# Fitting an antibody to an N-acetyltransferase domain

This site posed a problem of mixed chemistry. A patch of leucine, isoleucine and tyrosine lay beside an aspartate-rich loop and a helix bearing arginines, so a binder had to cover nonpolar surface while accommodating charges of both signs.

The target was an N-acetyltransferase domain-containing protein: MNIRKAELKDASAIRILMEQLGYPTEEGFIAKKLDSFSDRSDHKDLVYELEGKVLGFISLHFIPQIAFEVDYAVISYFVVDDDSRSLGIGKALEEHGTALAIERKCKRIMVHSNARRTDAHRFYLRQGFVEYPKDFVKFL

The starting binder was an antibody Fv: VH: QVQLQESGPGLVKPSETLSLTCAVSGYSITKGGALGWIRQPPGKGLEWIGSILVDGNAGYNPSLKSRVTISVDTSKNQFSLKLSSVTAADTAVYYCAGGELGTSGFANWGQGTLVTVSS VL: QSVLTQPPSVSAAPGQKVTISCSGSSSNIGSSSLSWYQQLPGTAPKKLIYDNSKRASGIPDRFSGSKSGTSATLGITGLQTGDEADYYCGTNDSGGDLVFGGGTKLEIK

Structure prediction before any mutation:
Amino acid sequence: MNIRKAELKDASAIRILMEQLGYPTEEGFIAKKLDSFSDRSDHKDLVYELEGKVLGFISLHFIPQIAFEVDYAVISYFVVDDDSRSLGIGKALEEHGTALAIERKCKRIMVHSNARRTDAHRFYLRQGFVEYPKDFVKFL
Amino acid sequence: QVQLQESGPGLVKPSETLSLTCAVSGYSITKGGALGWIRQPPGKGLEWIGSILVDGNAGYNPSLKSRVTISVDTSKNQFSLKLSSVTAADTAVYYCAGGELGTSGFANWGQGTLVTVSS
Amino acid sequence: QSVLTQPPSVSAAPGQKVTISCSGSSSNIGSSSLSWYQQLPGTAPKKLIYDNSKRASGIPDRFSGSKSGTSATLGITGLQTGDEADYYCGTNDSGGDLVFGGGTKLEIK
């Protein structure tokens, strides 16, 4: 399994993946974010790497709750390289993220789908996710 | 020169397991991208069966997923297909194919082997 | 599962040009790179176009590919009798499956 913590050297590859997901940005911006997150326990950025190529990226947050003792997990960003889908990379990344959430005693892991993301409905259902009550957004 | 060659029985009885091997030459599969199996029933189109990376990570066609396993043997530079519980509907030409990481599609294909499922 | 729709057949005279369409959806062509394959009679498929518009090694520039929204097009100019073949588009969908179009038979008349 070739999943590891994202490092500063991955900034170029992550930029490309984020653009494919619909979030164009600059390599320097990604590098700054990776550096600022490197020691946080409530945030995990992971890559799937094979033969020196970064083929996928998942970003996770762990959120404390006033109503419960344990955190819940959220997949904030999740992308597999356009040319590398159908190779089980998405499944591997999601299962690794779920394992981290279980280790942290989370009772659920959530993802927030939006109109700008690749339509991955079948993937999440295949991975055992269920549709949850709708969120509301207010732009400020 | 990269070459892929399918091998295995051309005739399989219903309910048995179809088993094929793809031998790769001119290239180490440990350095390549996707290793795939695609089939084509006589007179019909192409159907993806599944793909695997050298680390064992695989994706499968959902219509076949419960019956299919793809595996890699890096020591022999080979990968294989097993399709269990076959019926006449599984009669097809079976192709193995190889792609490159970060590039769409399969650049190298075997010549194909016809597998007939019949009593 | 996702469906990629191609015309069953197209025909043109030698020296002419032809286009072959591949229609899909936002969950496949709209979100993933597309390849085109040529299958000559009795042979294995051969990749012509990858990453929507790039020609595979050894493919002459009279073969071209393009993608717009949820549709893709293979263009072939200067048609030769040796171009008579079945042509397939292929792409990944957002569920992680690889799908092929139904194929287009090109007849040179």
């Amino acid at each position: 399994m070739n999943i590891r913590k994202a490092e500063l050297k991955d900034a170029s590859a992550i930029r490309i993946l984020m653009e494919q997901l619909g979030y164009p940005t600059e390599e320097g911006f990604i590098a700054k974010k990776l550096d600022s997150f490197s020691d946080r326990s409530d945030h995990k950025d992971l890559v799937y790497e094979l033969e020196g190529k970064v083929l996928g990226f998942i970003s996770l947050h762990f959120i404390p709750q006033i109503a419960f003792e344990v955190d819940y997990a959220v997949i904030s960003y999740f992308v597999v390289d356009d040319d590398s889908r159908s190779l089980g990379i998405g499944k591997a990344l999601e299962e690794h993220g779920t394992a981290l959430a279980i280790e942290r005693k989370c009772k659920r892991i959530m993802v927030h789908s939006n109109a700008r993301r690749t339509d991955a409905h079948r993937f999440y259902l295949r991975q055992g996710f269920v549709e949850y009550p709708k969120d509301f957004v207010k732009f400020l | 020169q990269v070459q892929l060659q399918e091998s295995g029985p051309g005739l399989v009885k219903p309910s048995e397991t179809l088993s094929l091997t793809c031998a790769v030459s001119g290239y180490s599969i440990t350095k390549g991208g996707a290793l795939g199996w695609i089939r084509q029933p006589p007179g019909k189109g192409l159907e993806w069966i599944g793909s695997i990376l050298v680390d064992g990570n695989a994706g499968y066609n959902p219509s076949l997923k419960s019956r299919v396993t793809i595996s890699v043997d890096t020591s022999k530079n080979q990968f294989s297909l097993k399709l269990s519980s076959v019926t006449a509907a599984d009669t097809a030409v079976y192709y193995c194919a190889g792609g490159e990481l970060g590039t769409s599609g399969f650049a190298n294909w075997g010549q194909g082997t016809l597998v007939t499922v019949s009593s | 599962q996702s469906v990629l729709t191609q015309p069953p057949s197209v025909s043109a005279a030698p020296g002419q040009k032809v286009t072959i369409s591949c229609s899909g959806s936002s969950s496949n062509i709209g979100s993933s790179s597309l390849s085109w394959y040529q299958q000559l009679p009795g042979t294995a498929p051969k990749k012509l176009i990858y990453d929507n518009s790039k020609r595979a090694s050894g493919i002459p520039d009279r073969f071209s590919g393009s993608k717009s929204g949820t549709s893709a097009t293979l263009g072939i100019t200067g048609l030769q009798t040796g171009d008579e073949a079945d042509y397939y588009c292929g792409t990944n969908d957002s569920g992680g499956d690889l799908v092929f179009g139904g194929g287009t038979k090109l007849e040179i008349k």

Nothing was measured, and all structures and effects on binding came from computational prediction. Binder residues are marked HC (heavy chain) or LC (light chain) and numbered sequentially along each chain; unmarked residues are the target's. Each mutant was built on and compared with the reference, the best design so far.

## HC L53->E + HC S104->E

HC L53, in CDR-H2, packed against Y48, L50, L87 and I89, while HC S104 grazed D83. Predicted binding was greatly reduced, and no reliable pose emerged. Carboxylates probably suited neither the hydrophobic patch nor the acidic loop.

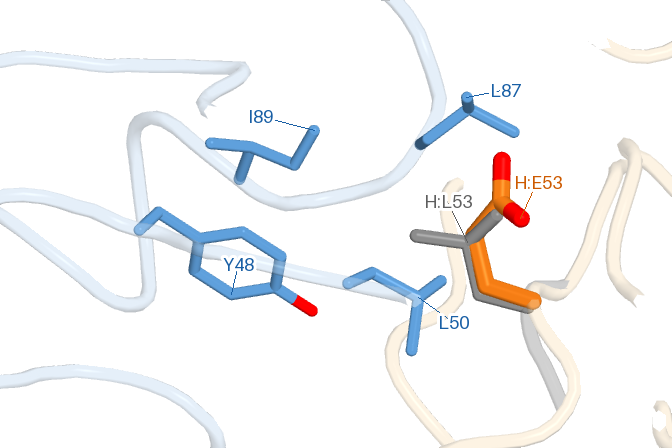
HC L53->E with target Y48, L50, L87 and I89; in close-ups, the old side chain is gray, the new one orange and the target's residues blue. The close-ups each come from a single predicted structure, whose polar contacts are dashed; the discussion ignores those that don't recur across predictions.

## HC L53->T + LC D51->Q

HC L53 covered the hydrophobic patch, and LC D51, in CDR-L2, sat near the like-charged D83. Predicted binding was essentially unchanged, so the reference stayed. Threonine retained only L50 and L87, glutamine brushed D83, and HC D55 gained packing on N2. Relief of repulsion may have offset the lost coverage.

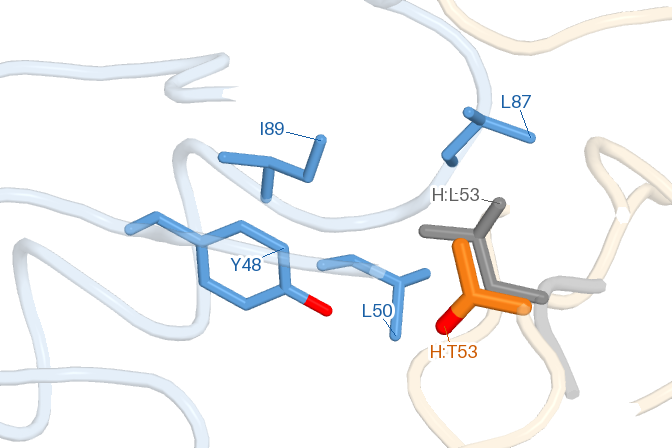
HC L53->T with target Y48, L50, L87 and I89.

## HC S51->V + LC N92->S

HC S51 lay at the edge of S86 and L87. LC N92, in CDR-L3, hydrogen-bonded to S86 and the D82 backbone and packed on R85. The pair sharply reduced predicted binding and left the pose uncertain. Serine may have been too short to maintain that network.

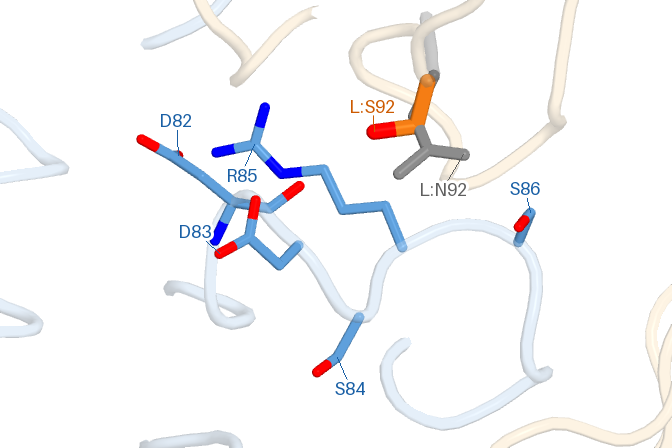
LC N92->S with target D82, R85 and S86.

## HC T30->K + HC L101->W

HC T30, in CDR-H1, scarcely reached E51, whereas HC L101, in CDR-H3, rested on L50 and L55. Predicted binding was reduced. No dependable pose was available, but the indole may have been too large for the leucine's place.

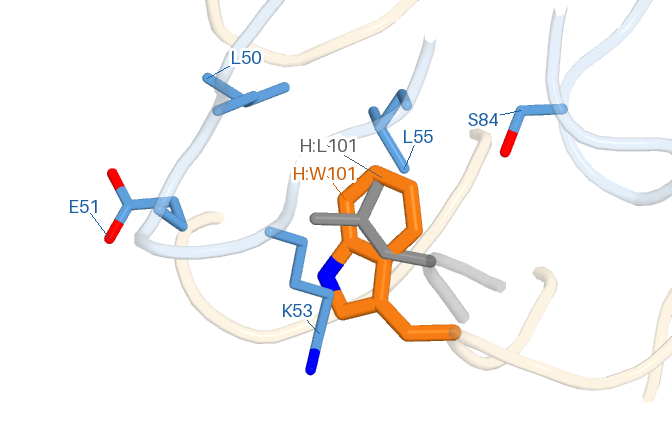
HC L101->W with target L50, K53 and L55.

## HC S51->D + HC L101->M

HC S51 skimmed S86 and L87, and HC L101 met the strand leucines. A large reduction in predicted binding followed, with no settled pose. Methionine kept the nonpolar character, so a charge near L87 was a plausible culprit, though neither substitution was tested alone.

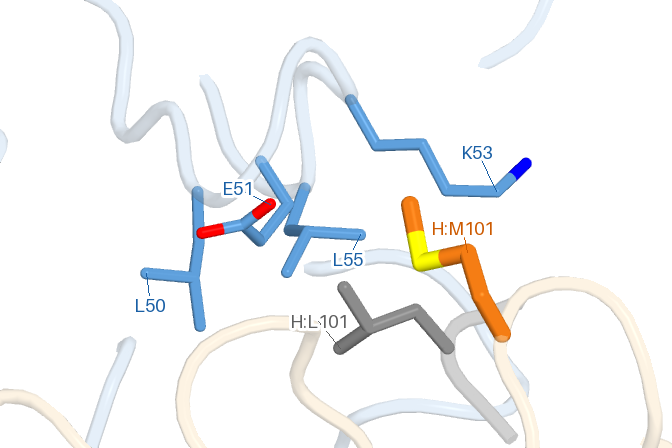
HC L101->M with target L50, K53 and L55.

## HC K31->R + HC S51->G + HC S104->Y

All three original residues made marginal contacts: HC K31 with E51, HC S51 with S86 and L87, and HC S104 with D83. Predicted binding was strongly reduced and the pose became unreliable. Such light contacts did not explain the loss.

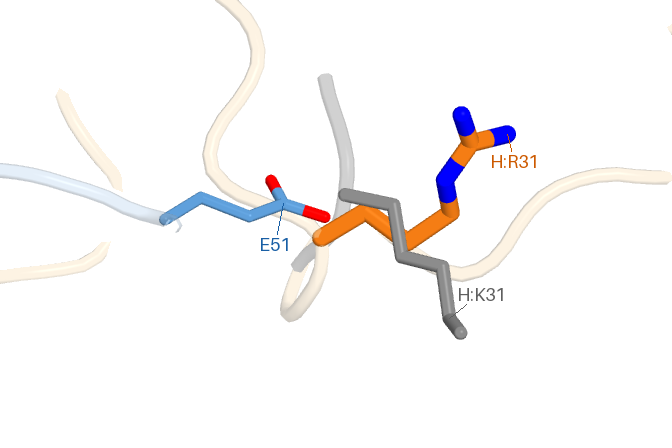
HC K31->R with target E51.

## HC T30->K + HC N57->R + HC T103->N

HC N57, in CDR-H2, hydrogen-bonded to the backbone of L87 and G88 and packed on G88. HC T30 and HC T103 just reached E51 and D83, respectively. This mutant showed much reduced predicted binding and no trustworthy pose. Arginine may have been too long for so close an approach to the backbone.

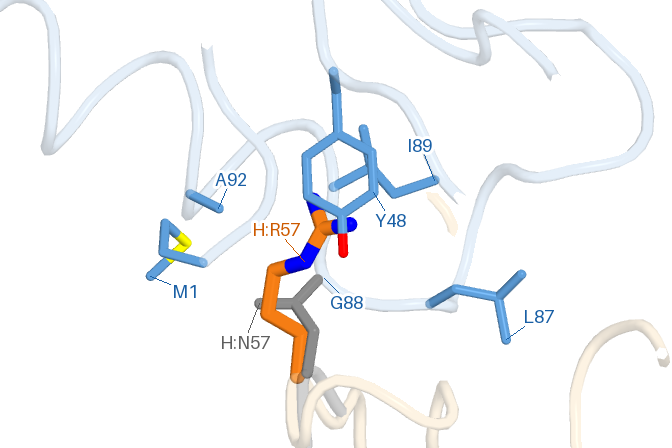
HC N57->R with target Y48, L87 and G88.

## HC T103->Y + LC S27->T

HC T103 lightly touched D83, as LC S27, in CDR-L1, did D119. The result was reduced predicted binding. The pose was uncertain, and the old contacts offered no clear cause.

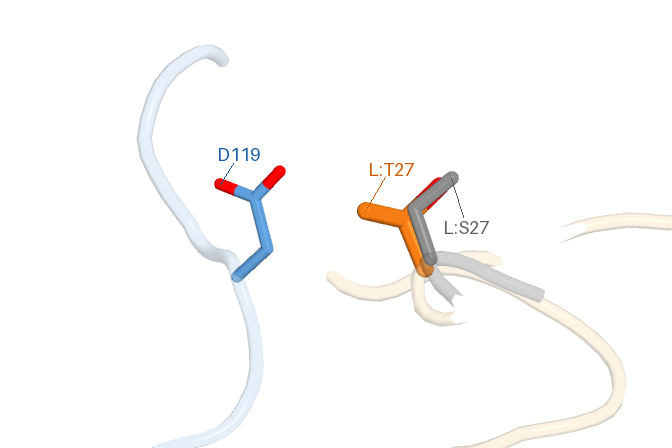
LC S27->T with target D119.

## HC S51->G + LC N92->K

HC S51 bordered S86 and L87, while LC N92 engaged D82, R85 and S86. Predicted binding was heavily reduced, without a credible pose. Lysine could not accept hydrogen bonds as the amide could, and its charge may have been unwelcome near R85.

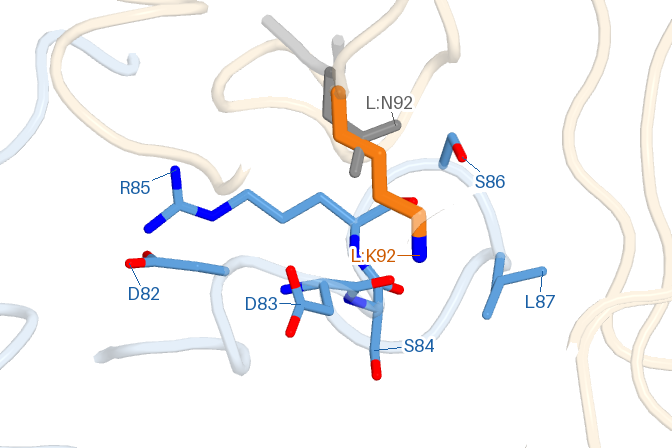
LC N92->K with target D82, R85 and S86.

## HC L53->E + HC S104->G + LC G96->D

HC L53 sat on the hydrophobic patch, HC S104 brushed D83, and LC G96 grazed R85 and S86. Together the substitutions greatly reduced predicted binding, and the pose was unresolved. Both mutants with HC E53 fared poorly, consistent with a cost for burying charge, although both also altered HC S104.

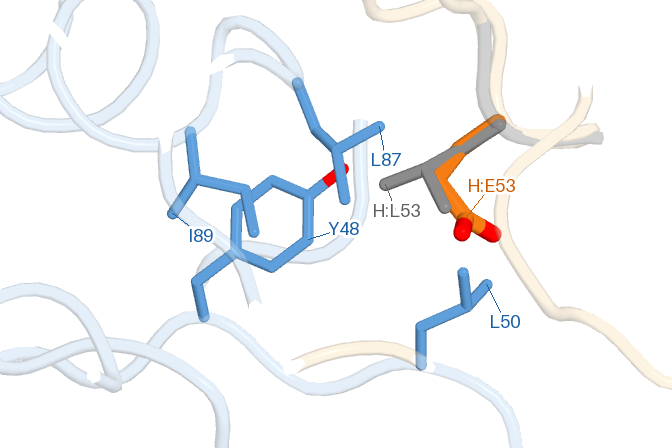
HC L53->E with target Y48, L50, L87 and I89.

## HC N57->Y + LC G95->D

HC N57 bonded to the L87 and G88 backbone, and the backbone of LC G95 hydrogen-bonded to R126. Predicted binding was reduced by a wide margin, with no reliable pose. The ring may have crowded G88, or CDR-L3 may have needed glycine's flexibility.

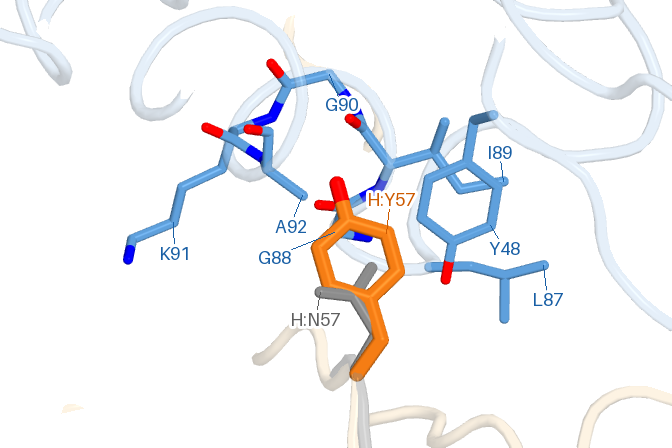
HC N57->Y with target Y48, L87 and G88.

## HC D55->W + LC D93->P

HC D55 hydrogen-bonded to N2 and Y48, and LC D93 formed a salt bridge with R122. Here predicted binding was severely reduced and no convincing pose remained. Neither replacement could reproduce the carboxylate interactions, which likely mattered on one or both sides of the site.

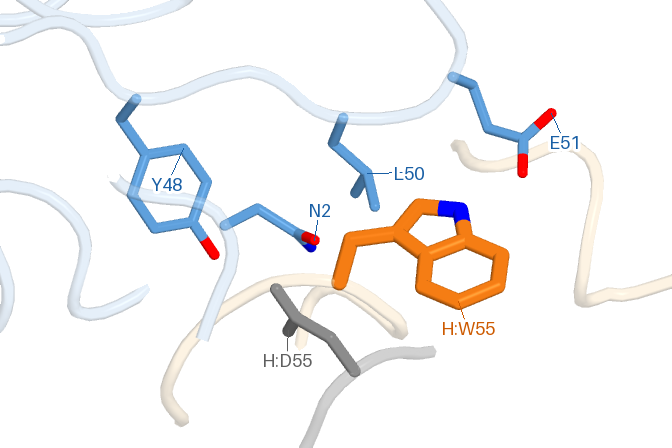
HC D55->W with target N2, Y48 and L50.

## HC G102->M + HC T103->V

In CDR-H3, HC G102 made only glancing contact with D81, D83 and S84, and HC T103 with D83. Predicted binding was improved, and this mutant became the reference. Methionine packed against K53, L55 and D81, valine still just reached D83, and HC N57 gained packing on Y48. The flexible side chain probably filled space that glycine had left empty, though valine may also have contributed.

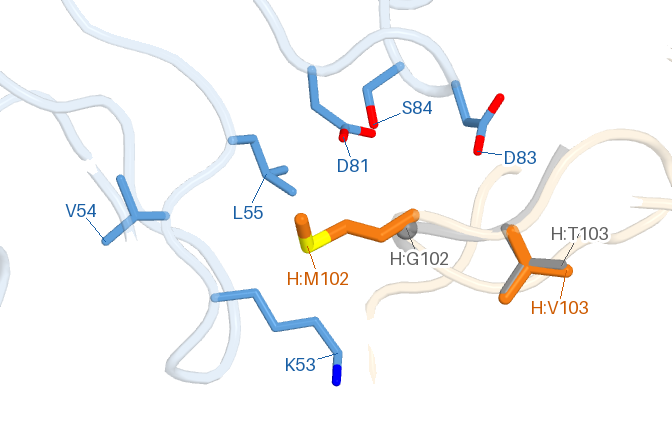
HC G102->M + HC T103->V with target K53, L55, D81 and D83.

## HC A34->P + HC N57->T + LC N92->D

HC A34, in CDR-H1, packed on L87. HC N57 lay against Y48 and G88 and bonded to the L87 and G88 backbone, while LC N92 held D82, R85 and S86. These substitutions greatly improved predicted binding, and all three were carried into the new reference.

Proline kept the L87 contact. Threonine stayed against G88 but traded the backbone bonds for a hydrogen bond to Y48. Aspartate packed on R85 and S86, hydrogen-bonded to both backbones and kept the bond to S86. LC S33 gained a backbone-to-backbone bond with D82, while LC S31 lost a hydrogen bond to R85. A carboxylate plausibly suited the loop's backbone NH groups, and proline may have stiffened CDR-H1, but their shares could not be separated.

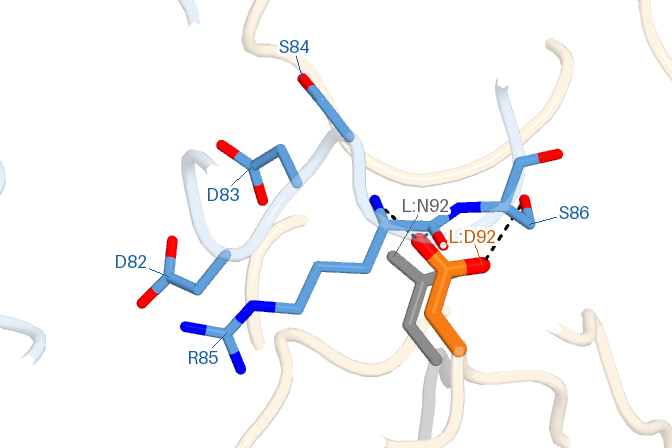
LC N92->D with target D82, R85 and S86.

## HC L101->E + LC S31->W + LC D92->S

HC L101 now packed on L50 and K53, the LC S31 backbone bonded to R85, and LC D92 gripped R85 and S86. Predicted binding was sharply reduced, leaving no dependable pose. Charge beside L50, added bulk near R85 and loss of the carboxylate could each have contributed.

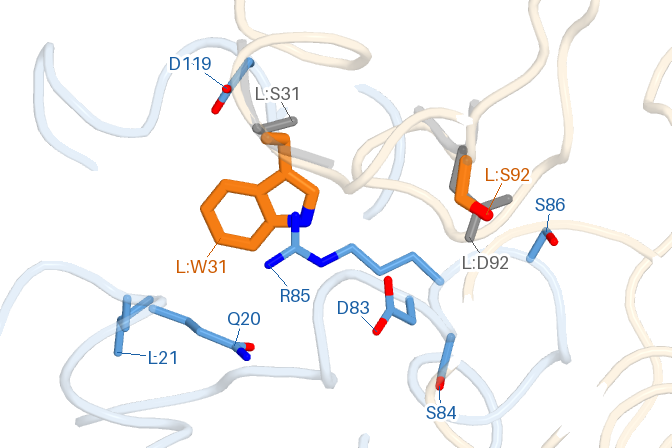
LC S31->W + LC D92->S with target R85 and S86.

## HC P34->T + HC G59->F

HC P34 rested on L87, and HC G59 skirted S86, L87 and G88. The mutant had far reduced predicted binding and an uncertain pose. Phenylalanine may have found no room beside the target loop, and any stiffening from proline was gone.

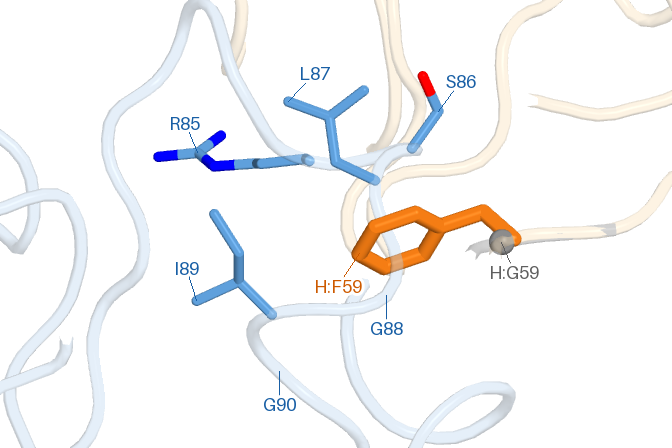
HC G59->F with target S86, L87 and G88.

## What the target asks of a binder

The best design carried HC A34->P + HC N57->T + HC G102->M + HC T103->V + LC N92->D. Its modelled interface was confident, and its predicted binding was greatly improved over the start.

Its sequence was: VH: QVQLQESGPGLVKPSETLSLTCAVSGYSITKGGPLGWIRQPPGKGLEWIGSILVDGTAGYNPSLKSRVTISVDTSKNQFSLKLSSVTAADTAVYYCAGGELMVSGFANWGQGTLVTVSS VL: QSVLTQPPSVSAAPGQKVTISCSGSSSNIGSSSLSWYQQLPGTAPKKLIYDNSKRASGIPDRFSGSKSGTSATLGITGLQTGDEADYYCGTDDSGGDLVFGGGTKLEIK

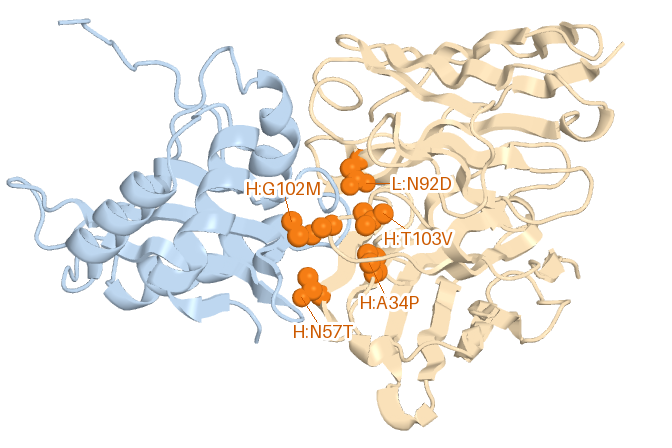
The final complex, with the target pale blue, the binder pale orange and side chains that differ from the start as orange spheres.

The predictions favored moderately sized nonpolar side chains over the hydrophobic surface: HC P34 on L87, HC L53 across Y48, L50, L87 and I89, HC L101 on L50 and K53, and HC M102 against K53, L55 and D81. HC T53 was tolerated alongside LC Q51. At the patch's rim, the compact polar residues HC D55 and HC T57 supplied hydrogen bonds to Y48.

On the polar side, the favored design placed LC D92 against R85 and S86, CDR-L1 serines along the same loop, and LC D93 and LC D97 in salt bridges with R122 and R126.

The predictions argued against acids at HC 53 or HC 101, long or bulky side chains at HC 57 or HC 59, serine or lysine at LC 92, and replacing HC S51, HC S104, HC D55 or LC D93. Because every mutant combined substitutions, these cautions remained inferences about individual positions.